# Shaping a helical minibinder against a fungal cupin domain protein

Target, a putative cupin domain protein from Dothideomycetes: MESATGQIEPEAYWVKPTPHVPNSRLPILVYRDALKDTSPENILATIEPNGWLKGGQWKAYYVAHFHSNAHECYGVIKGSNVYLLGKSDIDPDVDEEGQAYGLKLFVQKGDVFVFPAGIAHASFEAKDDYEFVGLYPDRLLDKQAEIIKRPLKATKTD

Starting binder, 84 residues: DEEIEKFLNRLVEYAKKDDEKKFEKAIKKFFREYAKNKEELQKLMRKVFKKFKKKMREEGISDEQILEFLMILNDAFQIVLDEM

Computed backbone of the complex, before any changes:
Amino acid sequence: MESATGQIEPEAYWVKPTPHVPNSRLPILVYRDALKDTSPENILATIEPNGWLKGGQWKAYYVAHFHSNAHECYGVIKGSNVYLLGKSDIDPDVDEEGQAYGLKLFVQKGDVFVFPAGIAHASFEAKDDYEFVGLYPDRLLDKQAEIIKRPLKATKTD
Amino acid sequence: DEEIEKFLNRLVEYAKKDDEKKFEKAIKKFFREYAKNKEELQKLMRKVFKKFKKKMREEGISDEQILEFLMILNDAFQIVLDEM
Repeated sequence: MESATGQIEPEAYWVKPTPHVPNSRLPILVYRDALKDTSPENILATIEPNGWLKGGQWKAYYVAHFHSNAHECYGVIKGSNVYLLGKSDIDPDVDEEGQAYGLKLFVQKGDVFVFPAGIAHASFEAKDDYEFVGLYPDRLLDKQAEIIKRPLKATKTD
Repeated sequence: DEEIEKFLNRLVEYAKKDDEKKFEKAIKKFFREYAKNKEELQKLMRKVFKKFKKKMREEGISDEQILEFLMILNDAFQIVLDEM
């Protein structure tokens, strides 16, 4: 992403549909160590101006779930977690060709990441009292948007 | 580890009988007894969740019942975590 666009380039990951989870053609986005001040107040002040609204503040949840009509953005307050993404609790481990379903993704304090609508997510291994602020897109009627509003603008220009 | 296996066997038995109250009570008691702080509770939950899900599948329990009892397990975990 060019600096002229005001975007920070995240890591991007894709997960394919499973028998029980649609997932998404849009990627999971991860902005490593994007927050210097991980207080809930600073996370909100950083991300909400970019088209997101606070949904809540939560800790690890181990049962896989997804939102069919809403993207989610998480800003990590403290601790760390390995997420199991793109797989339900009742899906097989591999498809008919032996390829794995799902993806394990490590995140920690200071990271910001986005799950597109339809992506299953669950905690796999939370540590150090993992906690995060969760945000949703600020337009409730934009339920099946094919683009992801970027939660972070490019703030580190030379 | 032998204590965890005995506990898991009891949980599976409650799940087979669809006894949600005894299931939840047993989980809370076990977590309160065997985890002294949030870090130990998180480690214990990860182990219990993984092994319980595997045992439920091995016992041929329906997908719907597996999901129901996994949710009860997670809810009980959150209650105990919040107490610490």

The site on the target comprised a loop from Lys59 to Val63, a strand and adjoining loop from Phe124 to Tyr130, and a loop carrying Asp89, Ile90 and Asp91. The binder faced it with helices 3 and 4. All structures and binding effects described here were predicted by computer, and none was measured. Each step altered the working design, meaning the best one found up to that point.

## The loop from Lys59 to Val63

The first step was N74Q, in helix 4. The binder's Asn74 had rested against target Tyr61 and hydrogen-bonded to the backbone of Tyr62. The edit was predicted to be advantageous and entered the working design. Gln74 kept these contacts while adding a hydrogen bond to the backbone of target Ala60 and packing against Val63. Its extra methylene group probably let the amide reach further along the loop.

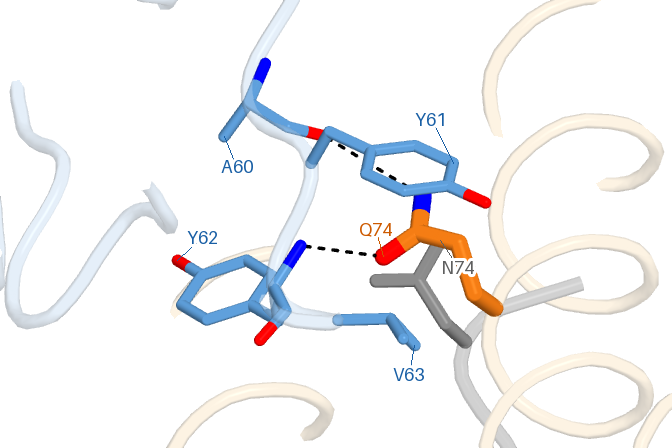
N74Q beside target Ala60, Tyr61, Tyr62 and Val63, with the old side chain in gray, the new one in orange and target residues in blue. In every panel, a dashed line is a polar contact in that particular model; the discussion ignores those that don't recur across predictions.

Q74F then replaced that glutamine, with its bonds to the target backbone at Ala60 and Tyr62, by an aromatic ring. The variant scored far below the working design and was discarded. It could not be placed on the target with confidence, so no new contacts could be assigned. A plausible reading is that this position needs a slender polar group, as both amides offered and phenylalanine cannot.

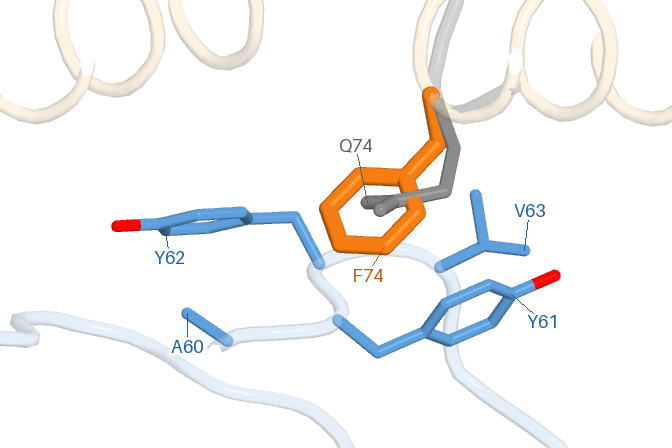
Q74F near target Ala60 to Val63, with the variant superimposed on the earlier design's pose.

In helix 3, F49W enlarged a binder ring that lay against target Tyr62 and Val63. The modelled interface deteriorated, and Phe49 stayed. Tryptophan touched the same residues, so the contacts alone did not explain the decline, although the larger ring may have fitted less comfortably.

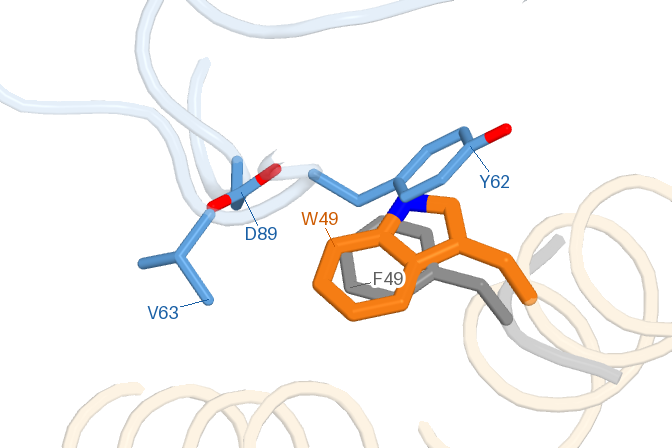
F49W with target Tyr62, Val63 and Asp89.

L81F changed a leucine near the end of helix 4 that only grazed target Lys59. This edit was expected to hurt binding and was not kept. Phe81 did pack against Lys59, but elsewhere binder Arg46 traded its bond to the backbone of target Ala126 for a salt bridge with Glu125, and binder Lys50 left target Phe124. The added nonpolar contact apparently did not pay for these shifts.

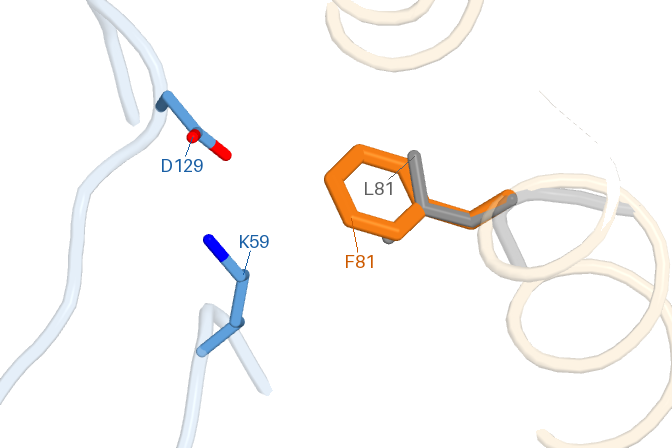
L81F near target Lys59 and Asp129, with the old binder superimposed on the new pose.

## The Asp89 loop and the strand leading to Asp129

The next step combined two edits, R57K/M71K. Binder Arg57 had been hydrogen-bonded to the backbone of target Asp91, and binder Met71 had packed against target Val63. Together the edits were predicted to be beneficial, and both were carried forward. Lys57 bonded to the backbone of Asp89 instead, Lys71 made only glancing contact with Val63, and binder Gln42 gained a hydrogen bond to target Asp129. The added positive charge may have suited this acidic site, but neither edit was tested alone, so the credit could not be divided.

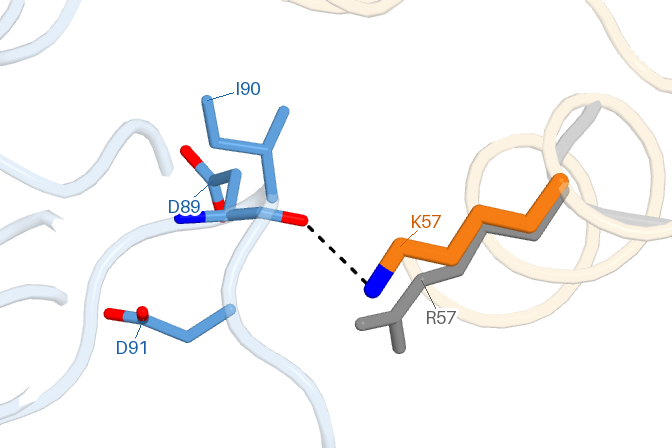
R57K beside target Asp89, Ile90 and Asp91, with the old binder superimposed on the new pose.

Q42E put a negative charge on the helix 3 residue that had just bonded to target Asp129. The variant scored above the working design and replaced it. Glu42 packed against target Lys127 and hydrogen-bonded to the backbone of Asp128 and Asp129. Binder Lys38 also formed a salt bridge with Asp129. A carboxylate is a good acceptor for backbone NH groups, and this fit to the loop seems to have outweighed repulsion from the nearby Asp129 side chain.

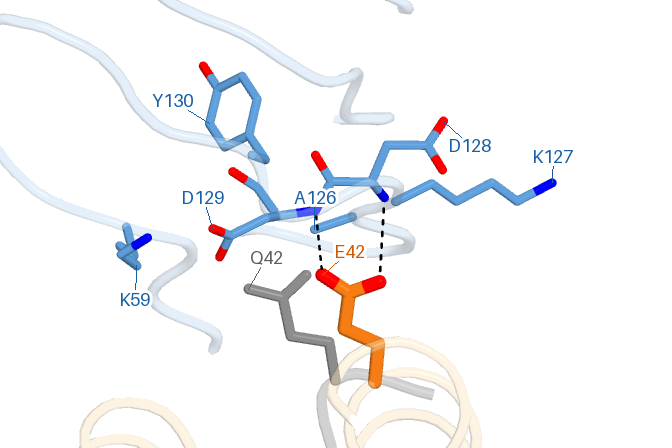
Q42E with target Lys59 and the stretch from Ala126 to Tyr130.

R46F/Q78Y introduced an aromatic residue into each of the two helices. Binder Arg46 had lain against target Tyr62 and Glu125 and bonded to the backbone of Ala126, whereas binder Gln78 scarcely reached target Lys59 and Ala60. The pair was predicted to be neutral, and the working design was left unchanged. Phe46 packed against target Phe124 and Glu125 but lacked the Ala126 bond. Tyr78 packed against Ala60 and bonded to its backbone, while binder Gln74 lost its own bond there. Gains and losses may simply have cancelled.

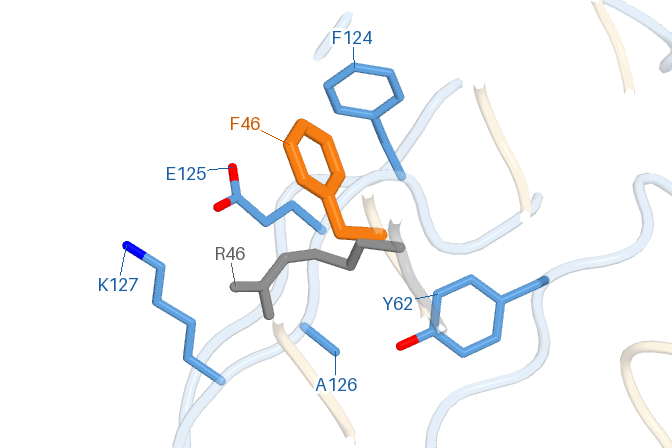
R46F with target Tyr62 and the strand from Phe124 to Lys127.

R46L altered the same arginine alone, again removing the side chain that linked target Tyr62, Glu125 and Ala126. Its predicted effect was deleterious, so Arg46 remained. Leu46 retained only the packing against Glu125. Like phenylalanine, leucine could not hydrogen-bond to the strand, and here there was probably too little new contact to compensate.

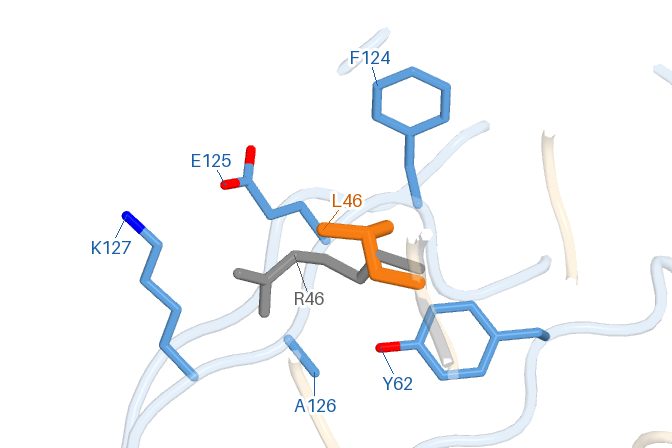
R46L with target Tyr62 and the strand from Phe124 to Lys127.

## The middle of the interface, between Tyr62 and Asp89

F49H exchanged the binder phenyl ring lying on target Tyr62 and Val63 for a smaller, polar one. The variant scored below the working design and was set aside. His49 hydrogen-bonded to the backbone of Tyr62 but no longer packed against either residue. Binder Glu42 also turned from the target's Lys127 to Asp129 stretch toward Tyr62. The new hydrogen bond seemed a poor substitute for nonpolar contact on this patch.

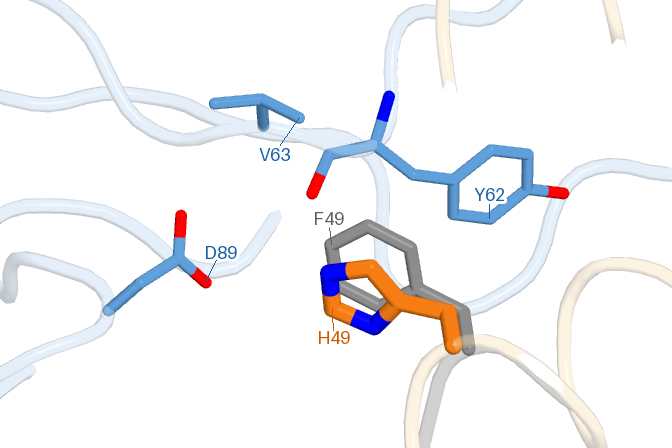
F49H with target Tyr62, Val63 and Asp89.

K53D reversed the charge of a helix 3 lysine that packed against target Asp89 and formed a salt bridge with it. The edit was predicted to be severely damaging and was rejected. Asp53 hardly reached Asp89, and binder Gln74 lost its contact with target Val63. A short acid facing another acid would be expected to replace attraction with repulsion.

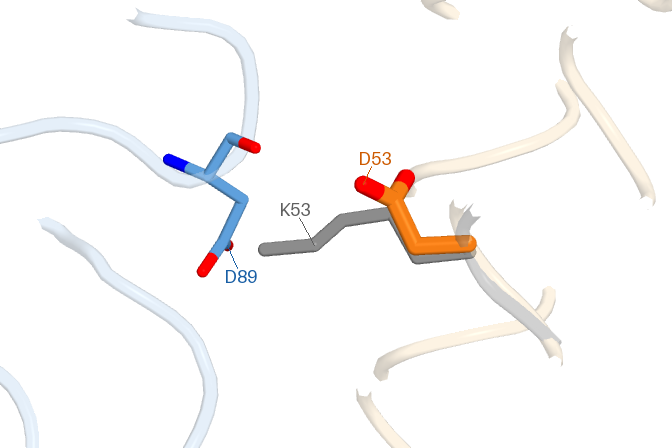
K53D opposite target Asp89, with the old binder superimposed on the new pose.

F49S/L67M changed two nonpolar binder contacts, Phe49 on target Tyr62 and Val63, and Leu67 on target Ile90. The modelled interface deteriorated sharply, and neither edit was retained. Met67 still packed against Ile90, but Ser49 merely brushed Tyr62, and binder Glu42 lost part of its hold on the target. Removal of the ring was the likelier cause, given the other results at position 49, though a contribution from Met67 could not be excluded.

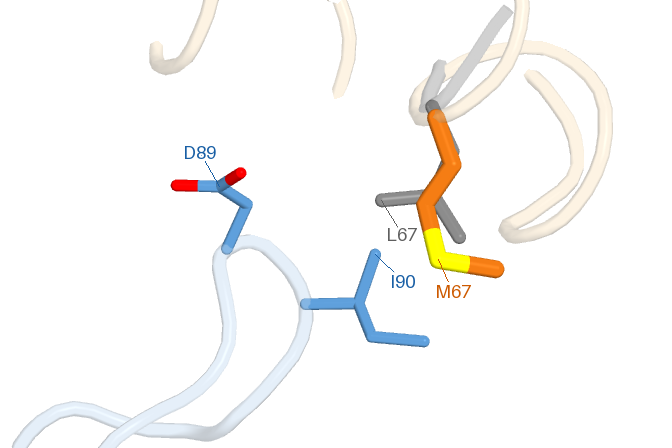
L67M, made together with F49S, beside target Asp89 and Ile90.

## The edge at Lys59 and Asp129

L81Y revisited the end of helix 4, where binder Leu81 by now packed against target Lys59. The edit was expected to help binding and joined the working design. Tyr81 kept that packing and added a hydrogen bond to target Asp129, although binder Lys38 and Glu42 gave up some contacts nearby. Phenylalanine, which had fared poorly here, differs only in lacking the hydroxyl, so the bond to Asp129 was the probable benefit. The two rings were, however, tested in different working designs.

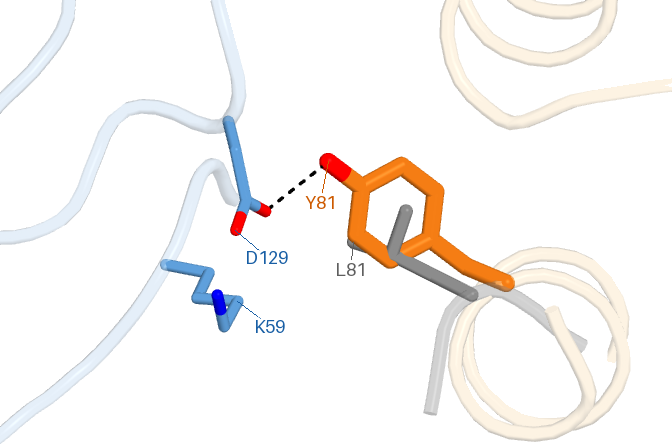
L81Y with target Lys59 and Asp129.

## Packing against Asp89 and Tyr62

L70F/F77S enlarged one helix 4 side chain and shrank another. Binder Leu70 had packed against target Asp89, and binder Phe77 against target Tyr62. The pair scored far below the working design and was dropped. No reliable binding arrangement emerged. Crowding near Asp89, loss of the ring against Tyr62, or both could have been responsible.

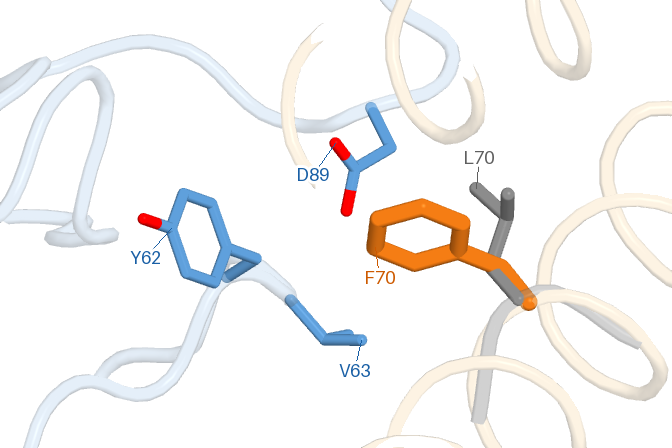
L70F, made together with F77S, near target Tyr62, Val63 and Asp89, with the variant superimposed on the earlier design's pose.

K53F substituted an uncharged ring for the binder lysine paired with target Asp89. The predicted effect was strongly deleterious, and Lys53 was kept. The position of the binder again became uncertain. Since phenylalanine brings no negative charge, repulsion could not account for both results at position 53. The common factor was loss of the long, positive side chain, which suggested that the salt bridge helped to anchor the binder.

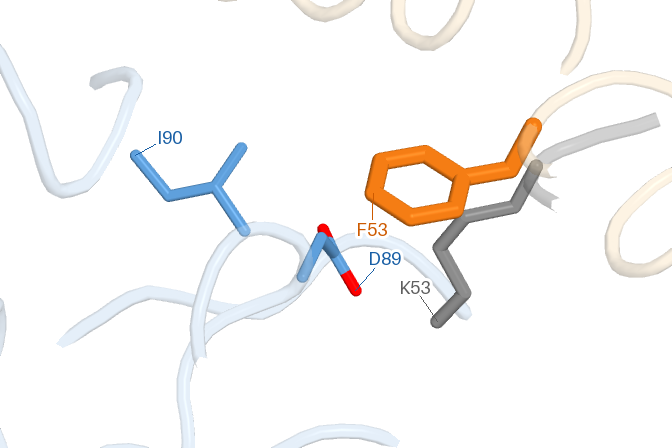
K53F beside target Asp89 and Ile90.

## The strand at Ala126, and helix 2 of the binder

R46N placed a short amide where binder Arg46 lay against target Tyr62 and Glu125 and bonded to the backbone of Ala126. The modelled interface improved, and the edit was adopted. Asn46 preserved the Ala126 bond and the Glu125 packing, and it hydrogen-bonded to Tyr62. Binder Glu42 regained its contacts from target Lys127 to Asp129, while binder Lys38 lost its salt bridge. Set beside the leucine and phenylalanine variants, this suggested that hydrogen bonding mattered more at position 46 than positive charge or size.

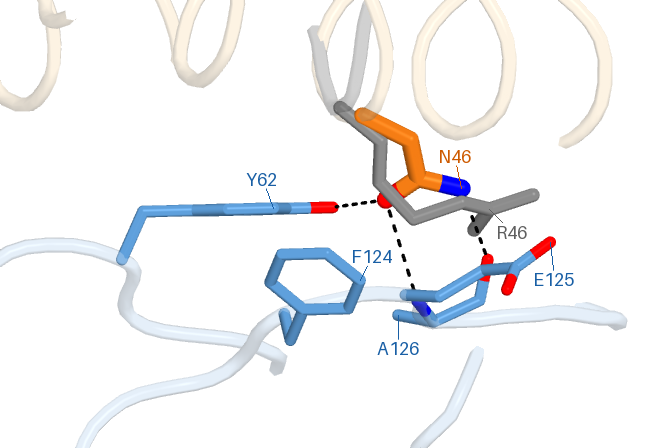
R46N with target Tyr62, Phe124, Glu125 and Ala126, with the old binder superimposed on the new pose.

I27V shortened an isoleucine in helix 2 of the binder that made no persistent contact with the target. The edit was predicted to be tolerated, with essentially no change, and was not carried forward. Val27 likewise had no lasting target contact, so the lost methyl group probably mattered little to the interface.

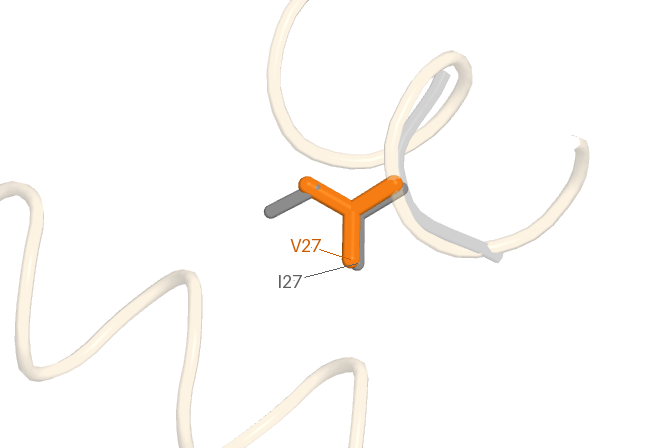
I27V, with no target residue close enough to be drawn.

## What the target asks of a binder

The best design overall carried Q42E/R46N/R57K/M71K/N74Q/L81Y. It scored far above the starting binder, and its interface was predicted with confidence.

Final binder: DEEIEKFLNRLVEYAKKDDEKKFEKAIKKFFREYAKNKEELEKLMNKVFKKFKKKMKEEGISDEQILEFLKILQDAFQIVYDEM

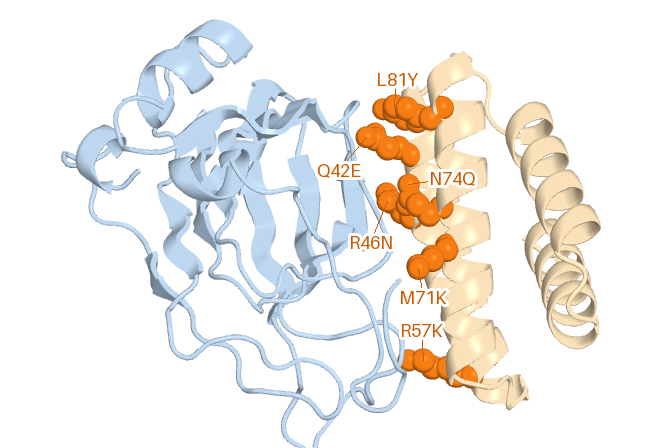
The whole final complex, with the target in pale blue, the binder in pale orange and side chains that differ from the start as orange spheres.

At the centre of the site, the predictions favored phenylalanine at binder position 49, against target Tyr62 and Val63, and lysine at position 53, paired with target Asp89. Binder Met45 and Phe77 also covered Tyr62, while binder Ile66, Leu67 and Leu70 lay against target Ile90 or Asp89, although none of these was tested alone.

Around that centre, the predictions favored polar side chains able to reach the target's backbone: glutamine at binder position 74 for the Tyr62 loop, asparagine at 46 for Ala126, and glutamate at 42 for Asp128 to Tyr130. They also preferred tyrosine at 81, spanning target Lys59 and Asp129, and the lysines at 57 and 71, which were judged only as a pair.

The changes they disfavored were removal of the positive charge at binder position 53, a larger or more polar ring at 49, phenylalanine at 74 or 81, leucine at 46, and the paired edits that reduced Phe49 or Phe77 to serine. Away from the central nonpolar patch, well-placed hydrogen bonds generally served the modelled interface better than added hydrophobic bulk.